# Side-chain choices in a minibinder against pyridoxal kinase

This site on pyridoxal kinase poses a mixed chemical problem. An exposed strand offers backbone hydrogen bonds, while aromatic and aliphatic side chains lie among flexible, charged arginines. A binder has to cover the nonpolar surface without stranding polar groups away from water.

Target sequence: MAILSIQSHVTYGYVGNTAATFPLQRLGYDVWAVNTVEFSNHTGYRSWRGIVLNPDLVGELILGLEEREVLHNCEAVLSGYMGDPEVGHAIIETVKKIRNIVPGLLYCCDPVMGDVGRGFYVRPGIPEIFKNEVIPLADIVTPNQFELEALTGISADTIDKTRKAIDAVHAMGPRIVLVTSYRGSDTPEGHLSMLVSDGSGLYRITTRELILDENTAGSGDLTTALFLARYLETRHAGHALEKAAASIFGIMEATSRAKSKELYIVKAQDEIVSPGRSFTAEKL

Starting binder, 66 residues: VRRRRLSEDVIEFQFRAANHLLAEAYMIRYVREVSREAGGAPVLFHLQQDDGDDPNAYTLRLRIVR

Here is the predicted structure of the unmutated complex.
Amino acid sequence: MAILSIQSHVTYGYVGNTAATFPLQRLGYDVWAVNTVEFSNHTGYRSWRGIVLNPDLVGELILGLEEREVLHNCEAVLSGYMGDPEVGHAIIETVKKIRNIVPGLLYCCDPVMGDVGRGFYVRPGIPEIFKNEVIPLADIVTPNQFELEALTGISADTIDKTRKAIDAVHAMGPRIVLVTSYRGSDTPEGHLSMLVSDGSGLYRITTRELILDENTAGSGDLTTALFLARYLETRHAGHALEKAAASIFGIMEATSRAKSKELYIVKAQDEIVSPGRSFTAEKL
Amino acid sequence: VRRRRLSEDVIEFQFRAANHLLAEAYMIRYVREVSREAGGAPVLFHLQQDDGDDPNAYTLRLRIVR
């Protein structure tokens, strides 16, 4: 009944563990949050303060959980942004350790590397660690369109090419591939799609694109967390996408309406459990 | 990048990055470098986008915790 979440942390705002923890708890999961940094706020502000935690802390905290004999209660590991290759290696070691105890453990990896229109925003070497070391270990991977192209070297500007890119990711190891944002030749103006594949089916939800402040962060972190929770619940990629997309859209819509620089996660929390909108996934 | 020591425990970097996300990535590297040089000591940071005309200019101050 627990999710181990190894991500960044901010005191003010919603990114990383700060974006993921409450929604997962609201859906009934215990969250074992392991923070990789302690920042005052996310990078969309003009300044921030904090400390970058030693990557060895990840392993030390897991040893502490092992001493409490609780690791058998872990259903999934969730990871996102890796500012440091050593954090990536600590996550890999952690996943392998817990899998020895829980063979059915799911590892959900958000391979945060960049975005369409911005390019890469991680250190050189991080994309290779994802591609060569992390992704082969993951059960669920949640790239955006840019990251899907970066992992595969395959353009994702049409649905046919995107299907090929998704198949290439499946060949790397993951059983579930969620493309968190997709805009291709078949995407209606003013809209964005999410795509998920379980290897045998490909499912699509298309929604209108919501306008947020350009420095609003954490929507990817929220998306990955909600999809993981709904996949653990339903064990069906298409149904998980429908439920996650509804909650994500509801929170994003509330954020946009409020003109907030931070995701309205707490204030719109009813959208996590009982979203006001529903979406039906199209099987392609 | 320009690196200078402001005091025994404080080091400053001035650098450019294409955006604030990449500035964070560079900051993490500089924190690791300074921490390693200081025997693994914790390092507090303050990263600021400079106020001038250049939106890509950043000042990072690191304080070694003893």

The binder meets the site mainly through its first helix and its third strand, which pairs with the target's strand. Every structure and binding outcome here comes from prediction, with nothing measured.

## F to Y at position 45

The binder's F45, on the third strand, lies against target F39, W48, R49, G50 and I51, and shares a backbone hydrogen bond with G50. Tyrosine is predicted to diminish binding greatly. It keeps those contacts and reaches target V52, which binder M27 no longer touches. The added hydroxyl may be hard to accommodate in this snug, largely nonpolar spot.

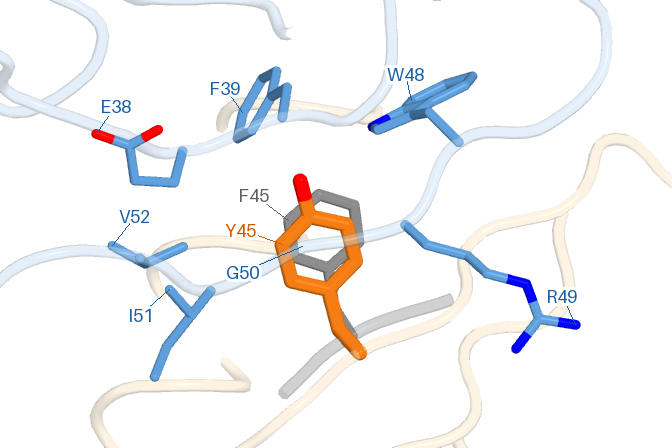
F to Y at position 45 near target F39, W48 and V52, with the old side chain gray, the new one orange and target residues blue. In every panel, a dashed line is a polar contact in that particular model; the text follows the consensus of the predictions, so the two can differ.

## F to L at position 45 and D to P at position 50

Binder F45 changes again, along with loop residue D50, whose backbone hydrogen-bonds to target R46. The design ranks about level with the start, which is retained. Leucine loses target F39 and W48 but preserves the strand pairing, and proline keeps the bond to R46. Binder M27 now reaches W48, and binder H20 and L21 gain hydrogen bonds, perhaps compensating for the missing ring.

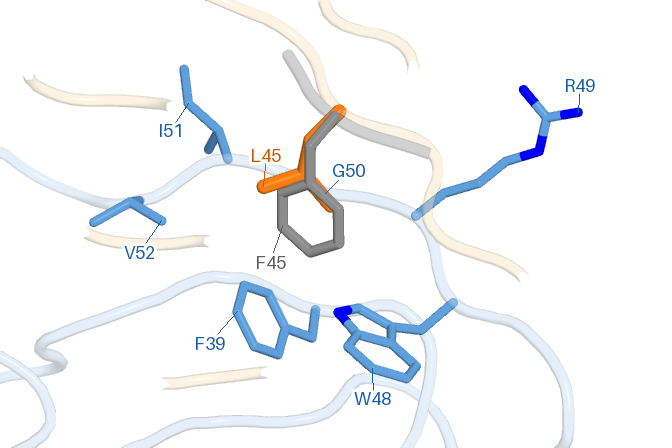
F to L at position 45, with target F39 and W48 through V52.

## E to D at position 24 and L to Y at position 47

On the binder's helix, E24 touches target F39, T43 and Y81. On its strand, L47 rests against target W48 and pairs with that residue's backbone. Predicted affinity decreases sharply. Aspartate trades packing against Y81 for a hydrogen bond, tyrosine keeps both interactions with W48, and binder L22 loses target Y121. The shorter acid, the bulkier ring or both could be responsible.

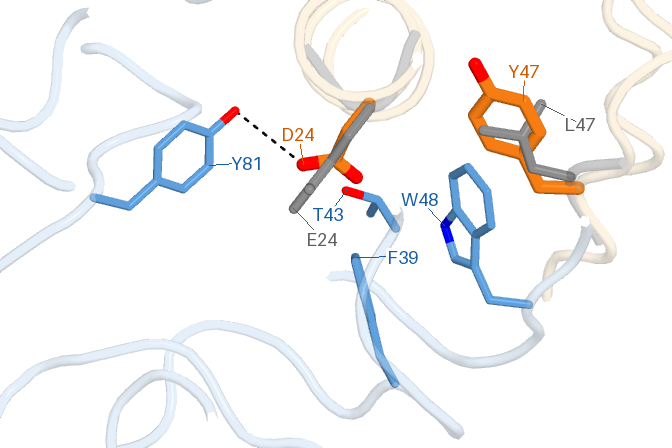
E to D at position 24 and L to Y at position 47, with target F39, T43, W48 and Y81.

## N to H at position 19 and R to E at position 29

Binder loop residue N19 only grazes target Y121, while helix residue R29 lies against target R123. The pair is predicted to boost binding, and both mutations carry forward in the best design so far. Histidine contacts target R118 and Y121, whereas glutamate hardly reaches R123. Binder L21 gains a backbone hydrogen bond to target Y81, and binder Y58 meets target W48. Better packing and relief of repulsion between arginines are both plausible, but neither mutation is tested alone.

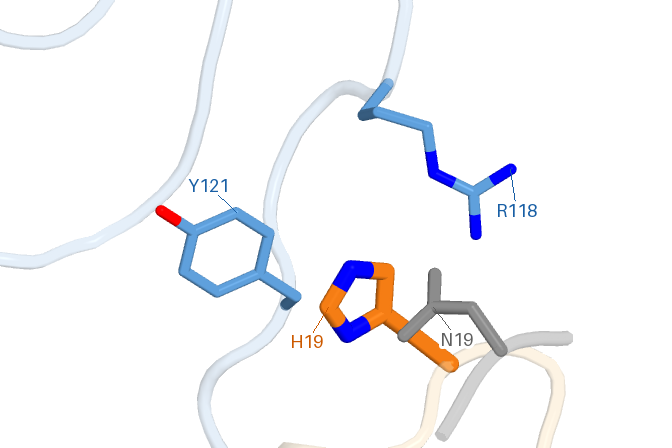
N to H at position 19, beside target R118 and Y121.

## V to I at position 31 and R to A at position 32

Further along the binder's helix, V31 touches target V52, and R32 touches target P55 and forms a salt bridge with D84. Predicted affinity is essentially unchanged, and the pair is set aside. Isoleucine still meets V52, while alanine has no stable contact. The salt bridge may be worth little, as is common near solvent, or isoleucine may offset its loss.

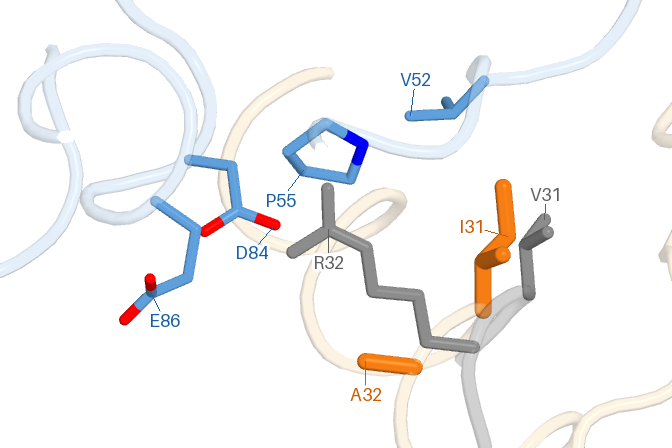
V to I at position 31 and R to A at position 32, with target V52, P55 and D84.

## I to T at position 28

Binder I28 sits on the helix against target V52 and D84. Threonine is computed to be neutral and is not kept. It only brushes those residues, and binder M27 loses V52, while binder E29 gains contact with target R123. A large hydrophobic side chain seems dispensable here.

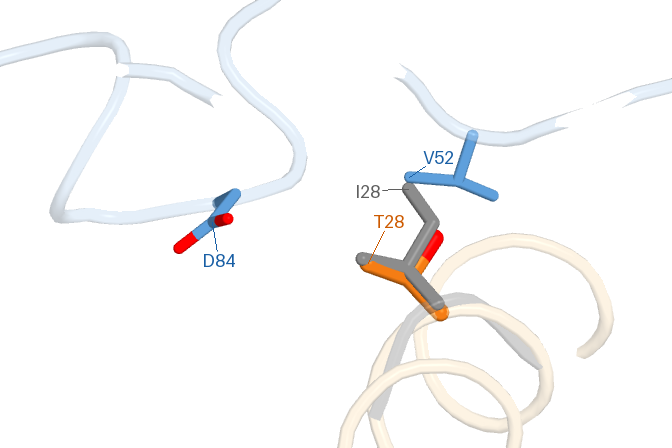
I to T at position 28, near target V52 and D84.

## F to W at position 45 and Q to H at position 48

In the best design so far, F45 contacts target F39 and the stretch from W48 to V52, and binder Q48 touches target S47. This design ranks far lower. Tryptophan loses target W48, histidine keeps S47, and binder E29 gains a salt bridge with target R123. Given the tyrosine result, an oversized ring at position 45 is the likelier cause, though histidine may contribute.

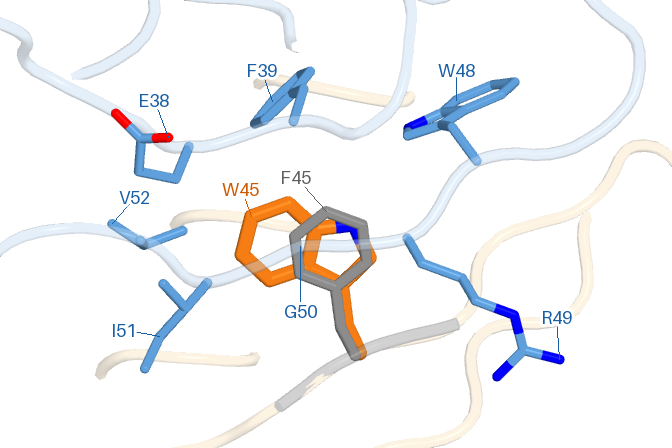
F to W at position 45, with target F39 and W48 through V52.

## L to H at position 21

Near the start of the binder's helix, L21 touches target Y81 and Y121, and its backbone hydrogen-bonds to Y81. Histidine is expected neither to help nor to hurt, so leucine stays. The backbone bond and Y121 contact survive, but packing against Y81 is lost. Elsewhere, binder E29 forms a salt bridge with target R123 and binder Y58 leaves target W48, so small gains and losses may cancel.

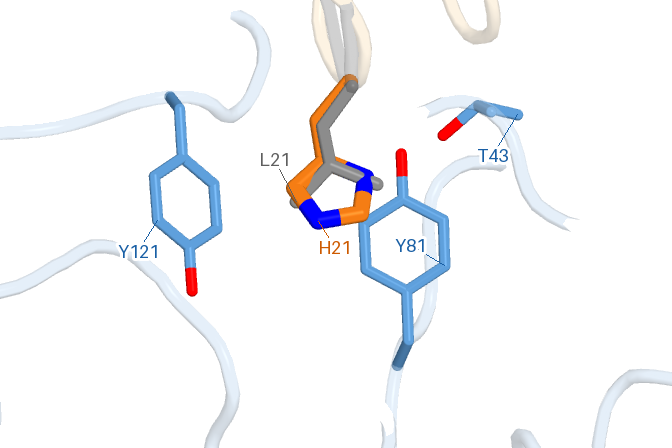
L to H at position 21, among target T43, Y81 and Y121.

## L to Y at position 21 and H to F at position 46

Binder L21, against target Y81 and Y121, now changes together with strand residue H46, which touches target R49. The ranking holds steady, and neither mutation is adopted. Tyrosine reproduces leucine's contacts, while phenylalanine keeps R49 and adds target S47. Position 21 appears tolerant, perhaps because its hydrogen bond comes from the backbone.

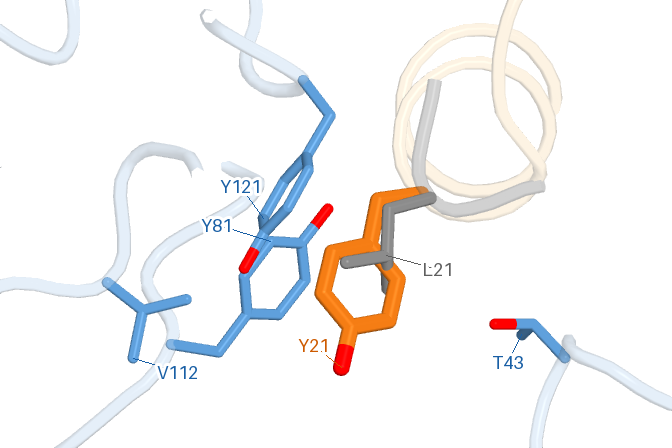
L to Y at position 21, with target T43, Y81, V112 and Y121.

## H to D at position 19 and L to W at position 47

Binder H19 contacts target R118 and Y121, and binder L47 pairs with target W48. The combination is computed to be strongly unfavorable. Aspartate forms a salt bridge with R118, tryptophan adds target S47, and the helix gains polar contacts, although binder Y58 loses W48. These mostly added contacts do not explain the drop. As with tyrosine earlier, a large ring at position 47 is suspect, but its effect is not isolated.

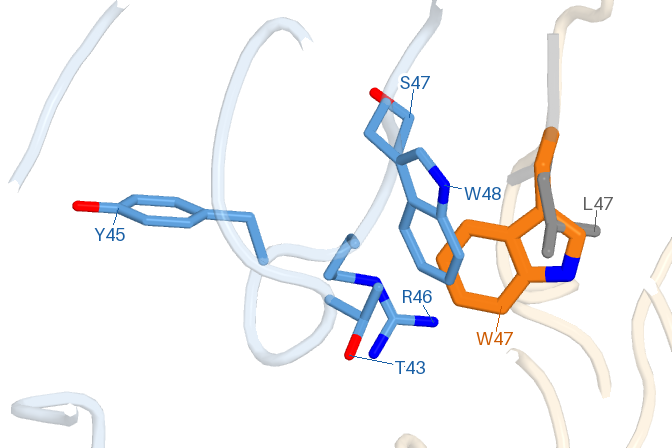
L to W at position 47, near target T43, R46, S47 and W48.

## L to F at position 47

Binder L47, the strand partner of target W48, now changes alone. Phenylalanine is expected to hurt binding. It retains the backbone pairing and the contact with W48, while binder M27 loses target V52. Every design with an aromatic residue here has ranked lower, suggesting that bulk disturbs the surrounding fit.

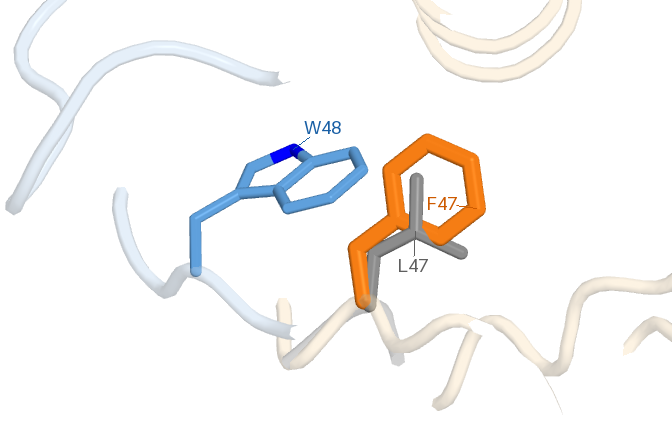
L to F at position 47, beside target W48.

## H to S at position 20

On the binder's helix, H20 touches target T43 and G44 and hydrogen-bonds to the backbone and side chain of T43. Serine leaves predicted affinity about the same and is not carried forward. It loses G44 but preserves the hydrogen bonding, which may matter more than the ring does.

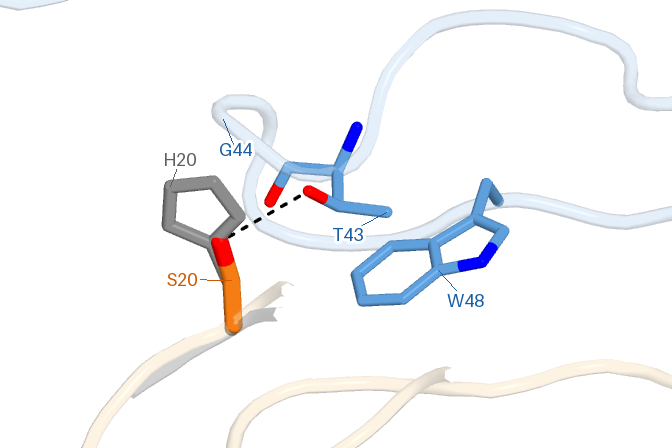
H to S at position 20, with target T43, G44 and W48.

## L to V at position 47

Binder L47, still lying against target W48, becomes valine. Predicted affinity increases, making this the best design so far. Valine keeps the pairing and contact with W48, and binder H20 gains hydrogen bonds to target T43 and G44. Binder H19, M27 and Q48 lose contact with target R118, F39 and S47, respectively. A compact, beta-branched residue suits a strand and may let the neighboring helix settle better, consistent with the poorer showing of large rings.

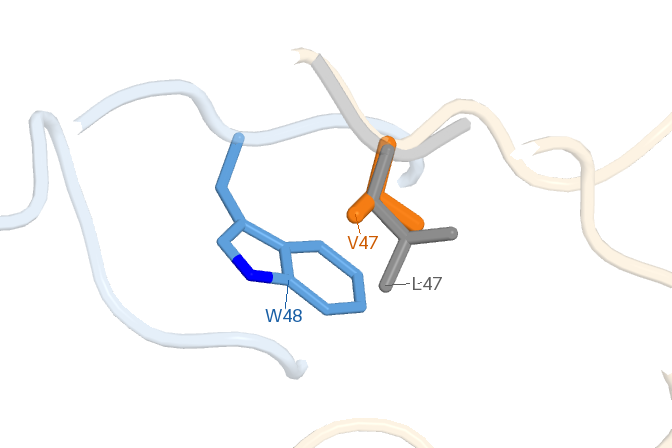
L to V at position 47, beside target W48.

## D to L at position 51

In the loop after the binder's third strand, D51 forms a salt bridge with target R46. Leucine ranks alongside the best design so far without replacing it. It lies against R46, while the backbones of binder Q49 and D50 lose their hydrogen bonds to that arginine. Nonpolar contact may compensate, or these polar links may contribute little.

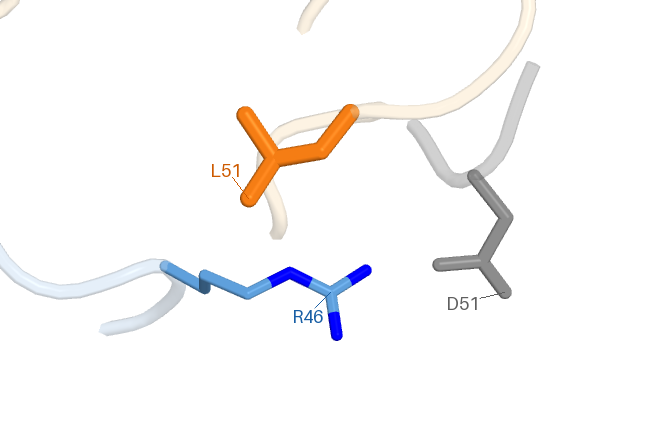
D to L at position 51 near target R46, with the old binder superimposed on the new pose.

## D to E at position 51

Binder D51, the salt-bridge partner of target R46, is lengthened by a methylene group. The computed effect is negligible, and aspartate stays. Glutamate makes no persistent target contact, and the same backbone bonds to R46 disappear, while binder H46 and V47 gain hydrogen bonds to target S47. The salt bridge again appears nonessential.

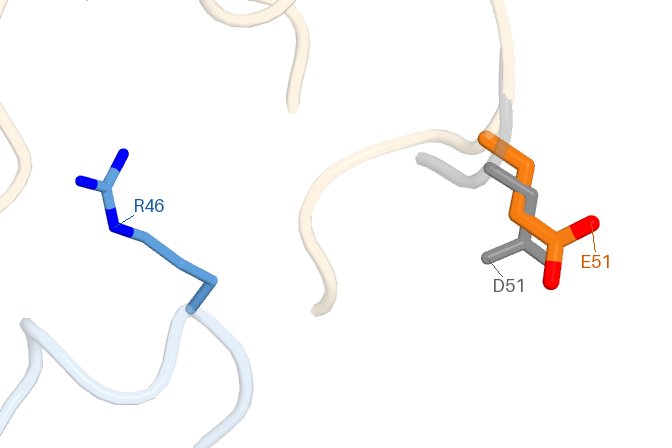
D to E at position 51, near target R46.

## The resulting design and what the target wants

The best design overall carries N to H at position 19, R to E at position 29 and L to V at position 47. It ranks far higher than the start, and its interface is predicted with confidence.

Final sequence: VRRRRLSEDVIEFQFRAAHHLLAEAYMIEYVREVSREAGGAPVLFHVQQDDGDDPNAYTLRLRIVR

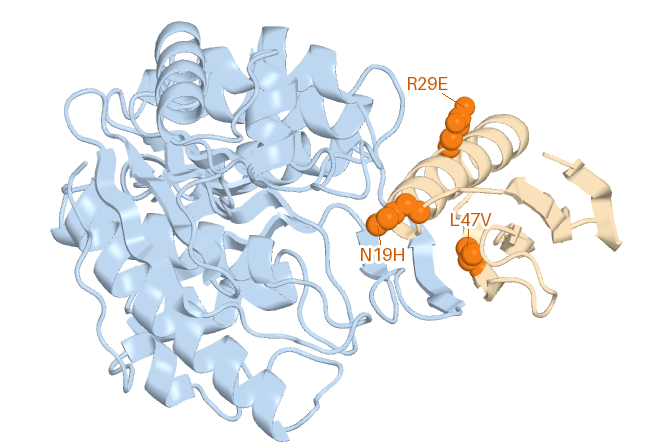
The final complex, with the target pale blue, the binder pale orange and side chains that differ from the start as orange spheres.

The predictions favor a binder strand that pairs with target W48 and G50 and carries nonpolar side chains of carefully limited size. Binder position 47 does best with valine. Position 45 suits phenylalanine, with leucine tolerated alongside proline at position 50.

On the binder's helix, the models favor a hydrogen-bonding side chain at position 20 for target T43, and accept leucine, histidine or tyrosine at position 21 against target Y121. Glutamate is the safer choice at position 24, facing target F39, T43 and Y81, although aspartate is never tested alone. Histidine at position 19 and glutamate at position 29 are favored as a pair near target Y121 and R123. Binder positions 28, 31, 32 and 51 look more permissive.

The predictions argue against aromatic residues at position 47, and against tyrosine and probably tryptophan at position 45. Added contacts or salt bridges do not reliably raise predicted affinity here, where a good fit along the paired strand appears to count for more.